User: How can a small protein grip a surface that mixes greasy side chains with polar groups, all of which must give up water on contact? The target is a STAS/SEC14 domain-containing protein from Rheinheimera, and the binder is a 67-residue minibinder.

Target: MKDAKPAYELCLEQQTLWVRAIGVWTSRDIREYIGDFRDIVQPIIDRPWALVLDVRDWQTSPKEIFAGVTDNSNWCVQHGLAHVIALLPADHVIGWQFLKATAIEMPDALVRQRADTADEARRNLFAAGFLEVNVLPEDQKTG

Starting binder: QDPNEVTATIKQASKEEMVAQMIEAVKEAKGRRLKVDFDYDEEEVSPDDRRFMSILALLASFYPYPQ

A model of the two together, with the target as the first chain:
Amino acid sequence: MKDAKPAYELCLEQQTLWVRAIGVWTSRDIREYIGDFRDIVQPIIDRPWALVLDVRDWQTSPKEIFAGVTDNSNWCVQHGLAHVIALLPADHVIGWQFLKATAIEMPDALVRQRADTADEARRNLFAAGFLEVNVLPEDQKTG
Amino acid sequence: QDPNEVTATIKQASKEEMVAQMIEAVKEAKGRRLKVDFDYDEEEVSPDDRRFMSILALLASFYPYPQ
Repeated sequence: MKDAKPAYELCLEQQTLWVRAIGVWTSRDIREYIGDFRDIVQPIIDRPWALVLDVRDWQTSPKEIFAGVTDNSNWCVQHGLAHVIALLPADHVIGWQFLKATAIEMPDALVRQRADTADEARRNLFAAGFLEVNVLPEDQKTG
Repeated sequence: QDPNEVTATIKQASKEEMVAQMIEAVKEAKGRRLKVDFDYDEEEVSPDDRRFMSILALLASFYPYPQ
């Protein structure tokens, strides 16, 4: 047995799922992530819900990740996802420019945002109604 | 094949060129489901480029498709 860092952390908070991807993933991490993701989010997919994707500590993944993330993102959109916020590393501003450049070409109801910090994401989600009153800071895992 | 799915293969290049390829792929998908793949040599690709590709694929995976 090895005391290793988790590959991901999932936290369901009201109508928001918080996802943190961490480190170097294996193919097993991809499969477990998708399964755990879909299991934890079940209570809120009957109504519009929000997703925060924190990839600031994500390193690399095998090629299987490309198909896996596409499959899971399509699943989310088909199951009521209304708002997604990406927490990107600072050196990935180009990725944000990609989202802005394609926004006009994506005429749908899904709101796509980028945030620098979890606190910024939290404020946006509160304003949009996916987090309600009495939400505690997530950086201490108040659960 | 699946008429509601478009596969785009992004050739490894500079980060700016890969983003440009991805933007064009999104435009050509025209609201269909976009499946992204990258054409690179796994033995020669830098860890930084693999990380960039993974993040770019994640961002592109939220491309909308028809209702």

Reply: It has to match shape while replacing the hydrogen bonds it takes from water. All structures and binding effects here are model predictions, not experimental findings.

User: Each round edits the binder, building on the current lead. What do Asp49→Gln and Arg50→Leu do?

Reply: Predicted binding is stronger, and this becomes the current lead. Both sit in the binder's second helix, where position 49 makes no lasting contact. Arg50 lay against target Thr60 and hydrogen-bonded to the target's Ser61 backbone, while leucine only grazes them. The contacts don't explain the gain.

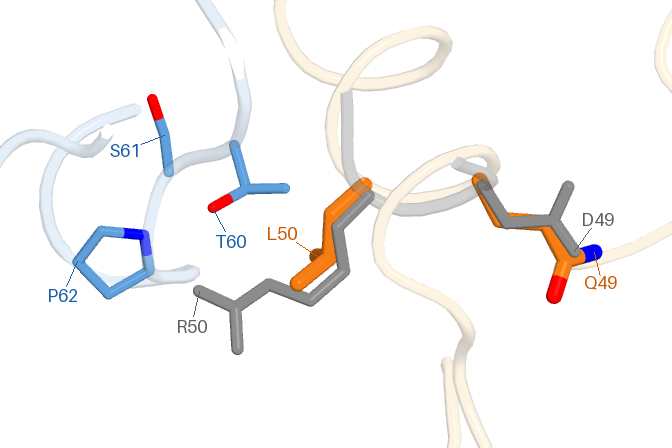
Arg50→Leu and Asp49→Gln near target Thr60, Ser61 and Pro62, with old side chains gray, new ones orange and target residues blue. Dashes in these pictures mark polar contacts in a single prediction; some don't hold up in repeat predictions, and the text doesn't count them.

User: And Gln12→Tyr with Lys35→Glu?

Reply: The calculation disfavors them, so neither is kept. Loop position 12 stays clear of the target. On the binder's second strand, Lys35 rested on target Thr70 and glutamate does not, though that loss may not be the cause.

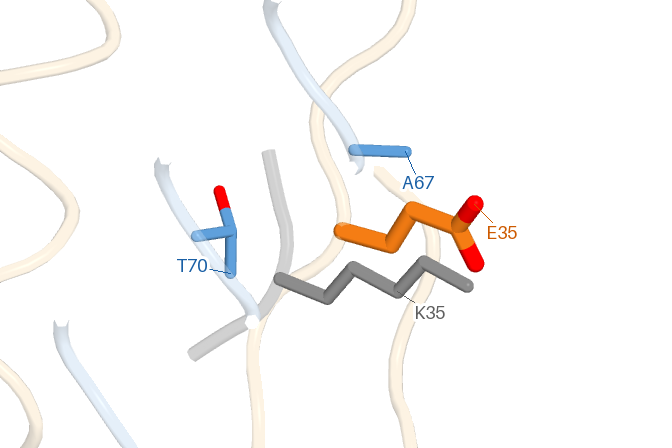
Lys35→Glu near target Ala67 and Thr70.

User: What about Glu28→Lys and Pro64→Tyr?

Reply: They are favored by the calculation and join the current lead. Neither original residue held the target, nor does Lys28. Tyr64, however, reaches from its loop to target Asn74, Val77 and Gln78, hydrogen-bonding to the last. A ring with a polar tip suits this mixed patch and plausibly supplies the gain, though it is not tested alone.

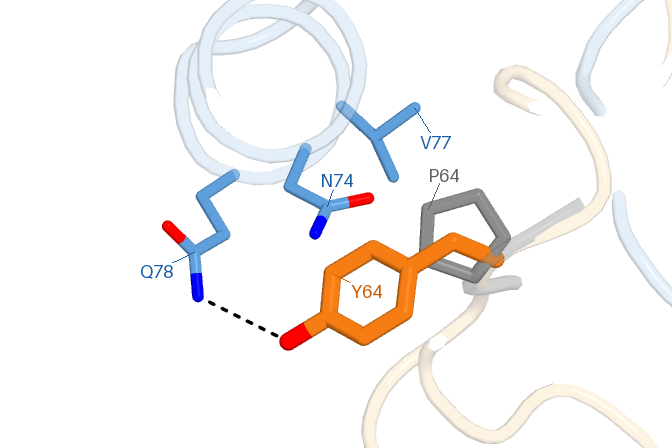
Pro64→Tyr with target Asn74, Val77 and Gln78.

User: How do Ala57→Ser, Leu59→Ile and Phe62→Met fare?

Reply: Predicted binding is much weaker. All lie in the second helix, and position 57 still meets target Phe66. Binder Phe62 filled a pocket lined by target Leu51, Leu53, Ser73, Leu81, Val84 and Leu110; methionine keeps only part of that lining. Ile59 leaves target Gly95 and Phe98 for Leu88, Trp96 and Leu99, and the whole binder shifts. The pocket may need a ring's bulk.

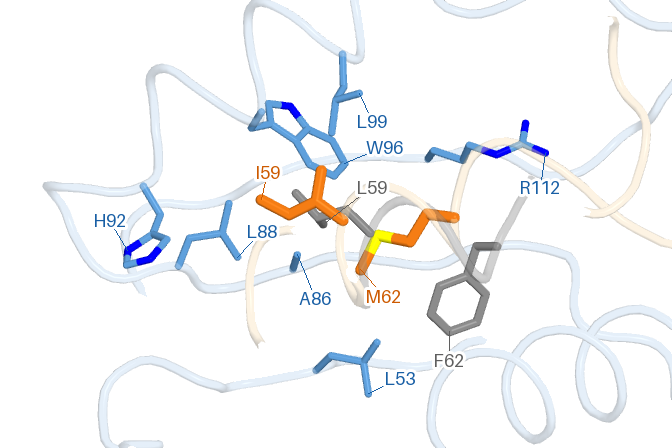
Phe62→Met and Leu59→Ile among target Leu53, Ala86, Leu88, Trp96 and Leu99.

User: Take Ser54→Asn, Leu56→Val and Tyr64→Arg.

Reply: The calculation strongly disfavors the set. Asn54 lacks serine's hydrogen bond to the target's Thr60 backbone, and the shorter Val56 no longer reaches target Phe98. Arg64 gives up tyrosine's patch, making a backbone hydrogen bond to target Arg112 instead. Any of these could contribute.

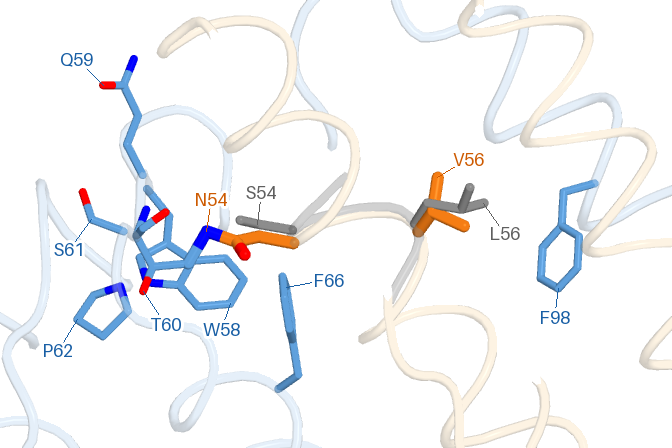
Ser54→Asn and Leu56→Val near target Trp58, Thr60, Phe66 and Phe98.

User: What happens with Val26→Met, Arg51→Val and Phe52→Tyr?

Reply: Predicted binding becomes far weaker. Met26, in the first helix, keeps target Phe98 and adds Thr102, while Tyr52 keeps target Ile94 and adds His92. The evident loss is binder Arg51's hydrogen bond to the target's Arg56 backbone, which valine's side chain cannot make. The added contacts apparently don't compensate.

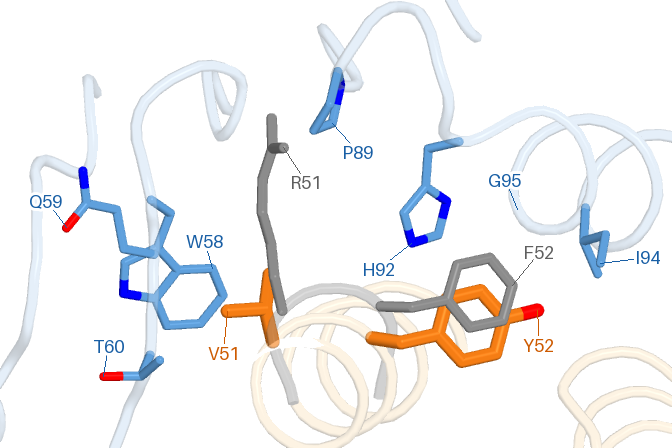
Arg51→Val and Phe52→Tyr near target Gln59, His92 and Ile94.

User: And Leu58→Ile with Leu59→Asn?

Reply: They are heavily disfavored by the calculation. Ile58 stays on target Trp58 but trades Leu53 for Val69. Asn59 leaves target Gly95 and Phe98 for Ile94, placing an amide in oily surroundings, which is probably costly. A new salt bridge from binder Lys15 to target Asp91 does not rescue the pair.

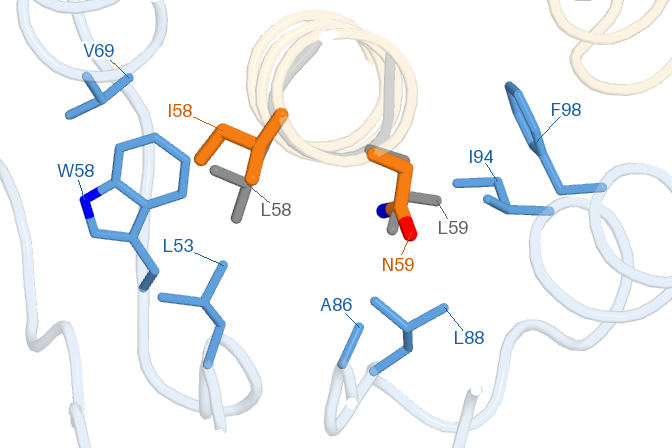
Leu58→Ile and Leu59→Asn among target Leu53, Trp58, Val69, Ile94 and Phe98.

User: Suppose the edits are Val19→Thr and Phe62→Glu.

Reply: Much weaker binding is predicted. Thr19, in the first helix, holds target Ile94 but loses Phe98. Glu62 touches only target Val84 and Arg112, abandoning the pocket's leucines. Even near an arginine, a carboxylate seems a poor substitute for a ring in a greasy hollow.

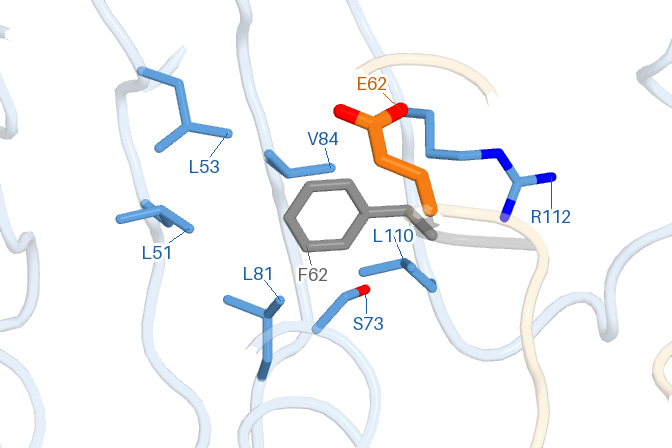
Phe62→Glu with target Leu51, Leu53, Leu81, Val84 and Arg112.

User: What of Phe38→Leu and Pro66→Glu?

Reply: Predicted binding is weaker. Strand position 38 moves from target Pro62 to Phe66. In the binder's tail, Glu66 hydrogen-bonds to target Gln78, which proline only brushed. These contacts offer no clear reason for the decline.

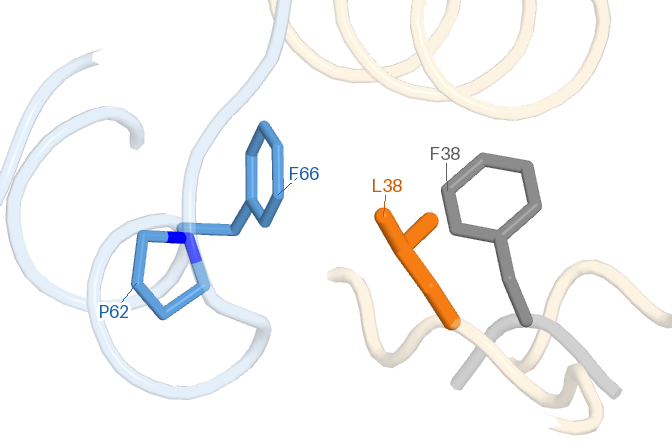
Phe38→Leu beside target Pro62 and Phe66.

User: How about Ala20→Glu, Lys35→Thr and Asp48→Glu?

Reply: The calculation favors them, and all three enter the current lead. Glu20 and Thr35 make no lasting target contact, and Glu48, in the second helix, actually approaches the like charge of target Asp91. Elsewhere, binder Lys15 forms a salt bridge with Asp91, binder Ile55 meets target Pro89, and binder Pro66 meets target Val77. Any benefit looks indirect and can't be assigned to one edit.

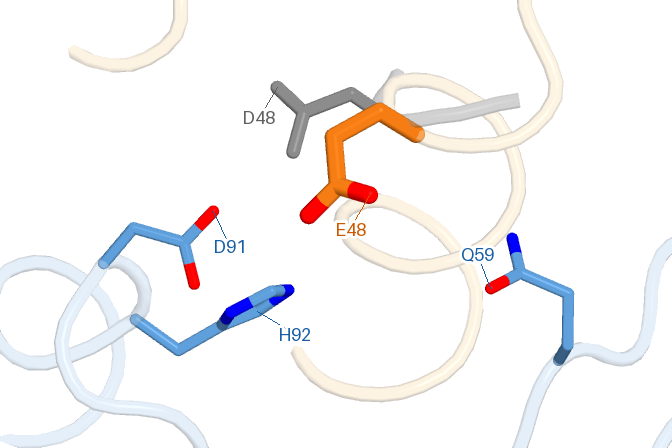
Asp48→Glu near target Gln59, Asp91 and His92.

User: What follows from Phe52→Asn, Leu56→Gln and Leu58→Ser?

Reply: Far weaker predicted binding. Asn52 swaps target Ile94 for His92, Gln56 merely skims target Phe98, and Ser58 hardly reaches target Leu53, Trp58 and Val69. Making this face of the second helix polar probably leaves the target's hydrophobic surface poorly covered.

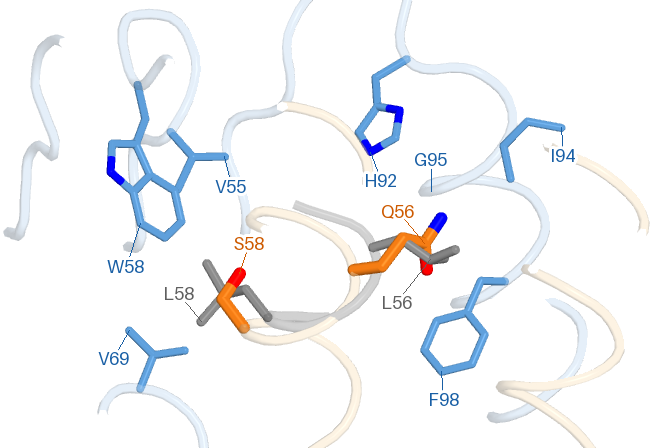
Leu58→Ser and Leu56→Gln near target Trp58, Val69, Ile94 and Phe98.

User: And Val26→Ile with Tyr63→Phe?

Reply: The pair is strongly disfavored by the calculation. Binder Tyr63, just past the second helix, lay against target Phe98, Leu99, Thr102, Met106 and Arg112 and hydrogen-bonded to the Leu99 backbone. Phenylalanine lacks that bond and shifts toward target Trp96, Lys100 and Ala103. Ile26 also loses target Phe98. The hydroxyl may hold the ring in position.

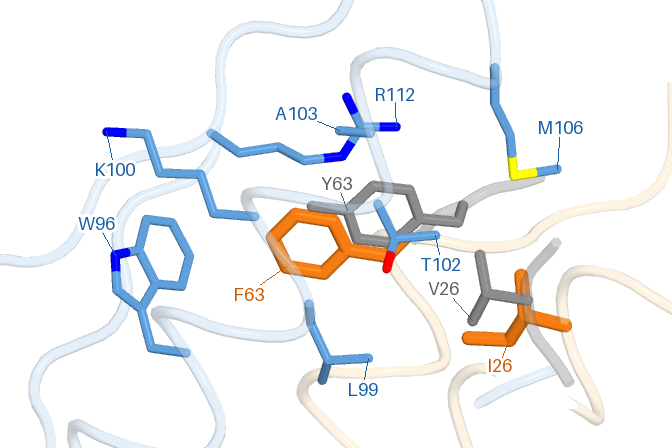
Tyr63→Phe and Val26→Ile among target Trp96, Leu99, Thr102, Met106 and Arg112.

User: Consider Ile23→Tyr, Ser54→Val and Ser61→His.

Reply: Predicted binding is a great deal weaker. In the first helix, Tyr23 keeps target Thr102 but loses Phe98 and Ala101. Val54 drops the hydrogen bond to the target's Thr60 backbone, and His61 drops those to target Ser73 and Asn74. Serine's small size may be what lets these polar groups pair at close range.

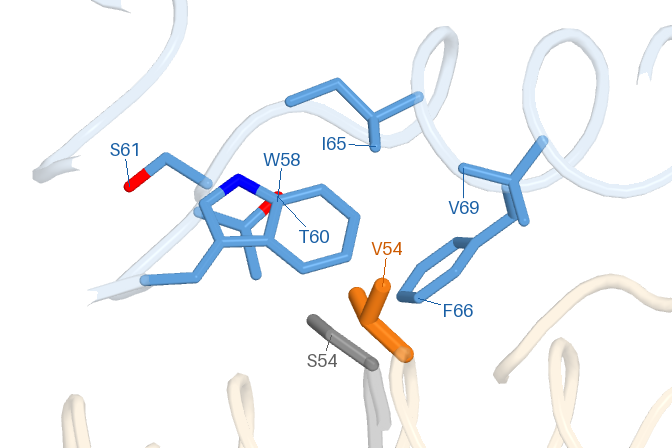
Ser54→Val near target Trp58, Thr60, Ile65 and Phe66.

User: What do Phe38→Val, Phe52→Ile and Leu59→Met bring?

Reply: The calculation disfavors them by a wide margin. Val38 gains target Lys63 and Phe66, Ile52 retains target Ile94, and Met59 reaches target Phe98 where leucine made only light contacts nearby. Those changes don't explain the result, although binder Ser54 loses its hydrogen bond and binder Ile55 leaves target Val55.

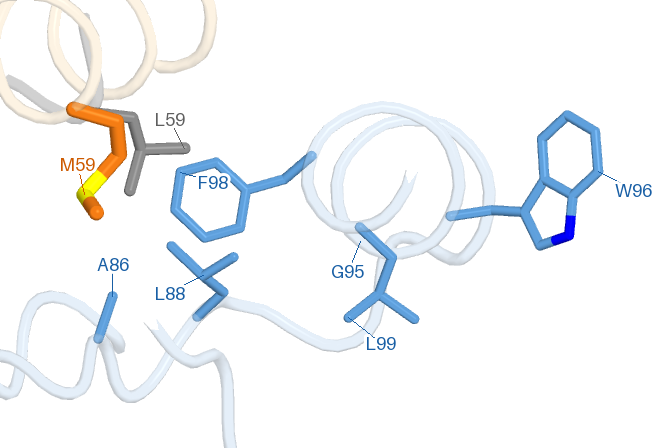
Leu59→Met among target Ala86, Leu88, Gly95 and Phe98.

User: And Met22→Phe with Leu34→Ile?

Reply: Binding is predicted to be much weaker. Strand position 34 only grazes target Thr70 either way. Met22, in the first helix, rested on target Phe98, but phenylalanine loses that contact, as do binder Val26 and Ala60. A rigid ring may disturb the cluster that flexible methionine fits into.

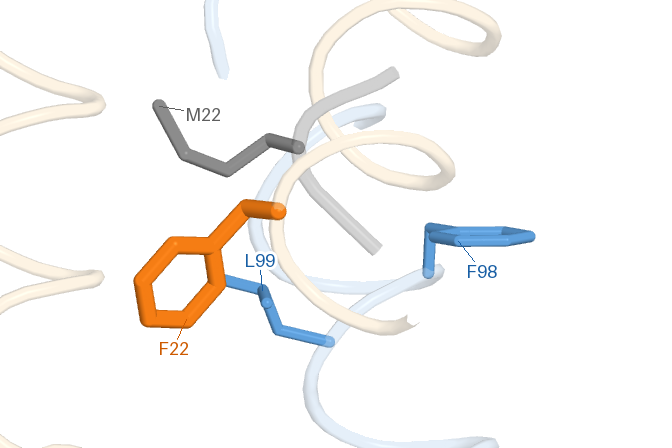
Met22→Phe beside target Phe98 and Leu99.

User: How does Asp37→Ser with Tyr63→Trp come out?

Reply: It is sharply disfavored by the calculation. Ser37, on the strand, just brushes target Phe66. Trp63 keeps target Leu99 and Arg112 but loses Phe98, Thr102, Met106 and the backbone hydrogen bond, while binder Tyr64 slips off target Asn74 and Val77. As with phenylalanine, aromatic character alone seems insufficient.

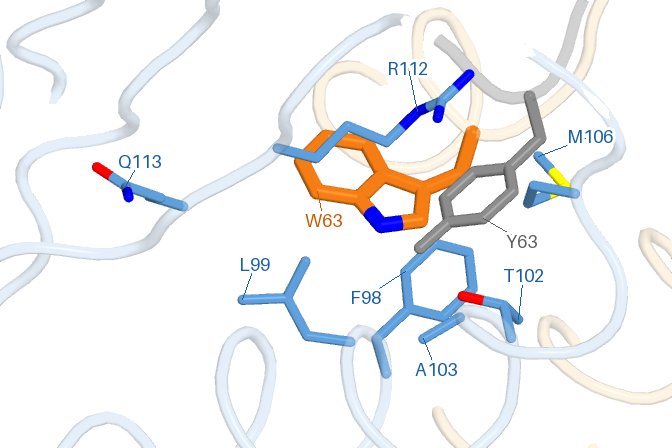
Tyr63→Trp among target Phe98, Leu99, Thr102, Met106 and Arg112.

User: What about Ile23→Leu and Arg33→Asn?

Reply: Predicted binding turns far weaker. Leu23 touches target Phe98, Ala101 and Thr102 just as isoleucine did, and strand residue Asn33 settles against target Asn74, so local contacts don't account for it. Binder Ser54 and Tyr64 lose their hydrogen bonds, suggesting a subtle change in seating.

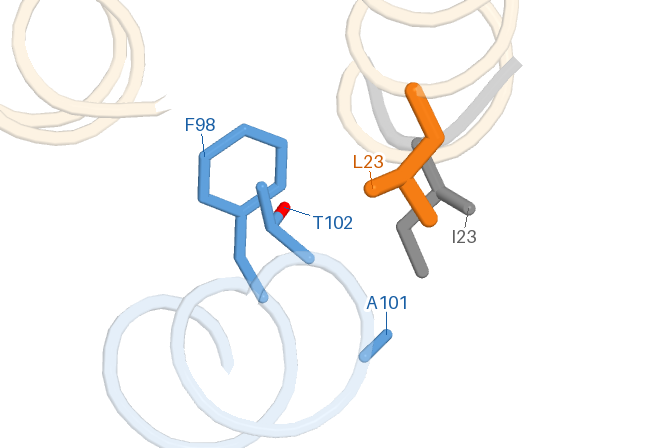
Ile23→Leu with target Phe98, Ala101 and Thr102.

User: And Leu50→Asp with Leu58→Ile?

Reply: The calculation strongly disfavors these too. Asp50 loosens the contact with target Ser61. Ile58 retains target Trp58 but loses Leu53 and Val69, and binder Tyr64 lets go of target Val77 and Gln78. Isoleucine branches nearer the backbone than leucine, which may explain why it misses Leu53 both times.

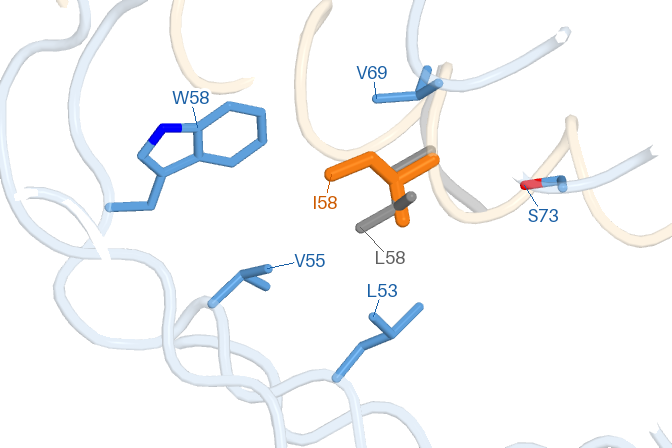
Leu58→Ile among target Leu53, Trp58 and Val69.

User: What is the outcome of Leu56→Tyr and Leu58→Gln?

Reply: Predicted binding is much weaker. Tyr56 keeps target Phe98 and adds a hydrogen bond to the target's Gly95 backbone. Gln58 reaches target Leu53 and Val69 but loses Trp58, and binder Ser54's hydrogen bond disappears. An amide in this nonpolar recess may cost more than the new bond returns.

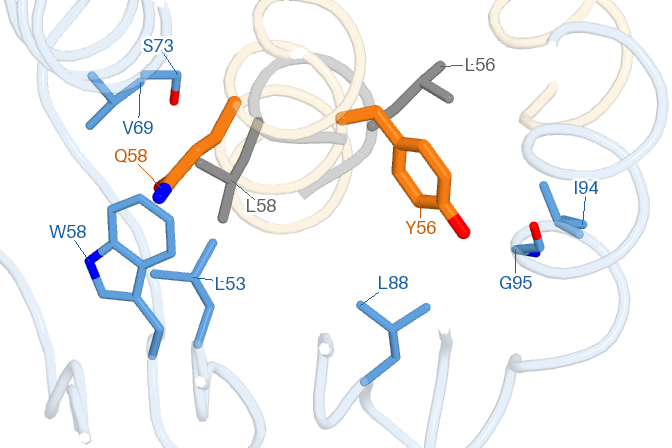
Leu58→Gln and Leu56→Tyr among target Leu53, Trp58, Val69 and Gly95.

User: Which design is best overall?

Reply: The one carrying Ala20→Glu, Glu28→Lys, Lys35→Thr, Asp48→Glu, Asp49→Gln, Arg50→Leu and Pro64→Tyr. Its predicted binding is far stronger than the starting binder's, and its interface is modelled with confidence.

Final binder: QDPNEVTATIKQASKEEMVEQMIEAVKKAKGRRLTVDFDYDEEEVSPEQLRFMSILALLASFYYYPQ

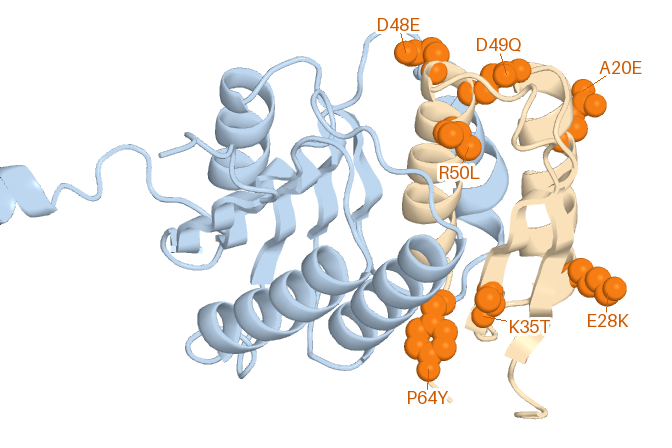
The final complex, with the target pale blue, the binder pale orange and side chains that differ from the start as orange spheres.

User: So what does this target want from a binder?

Reply: The predictions favor a closely fitted hydrophobic face with well-placed hydrogen bonds, though grouped edits make each position's preference an inference. Binder Phe62 puts a ring in the pocket around target Leu51, Leu53, Leu81 and Val84, and binder Leu58 spans target Leu53, Trp58 and Val69. Binder Val19, Met22, Ile23, Val26, Leu56 and Ala60 surround target Phe98 with nonpolar side chains, while binder Phe52 covers target Ile94.

For polar contacts, the calculation favors arginine at binder position 51 to reach the target backbone, small serines at 54 and 61 for target Thr60 and Ser73, and tyrosines at 63 and 64 for the target's Leu99 backbone and Gln78.

The predictions argue against polar or charged side chains at binder positions 58, 59 and 62, and against enlarging the serines. Even similar-looking swaps, such as isoleucine for Leu58 or phenylalanine for Tyr63, appear only in strongly disfavored designs, so shape seems to matter as much as oiliness.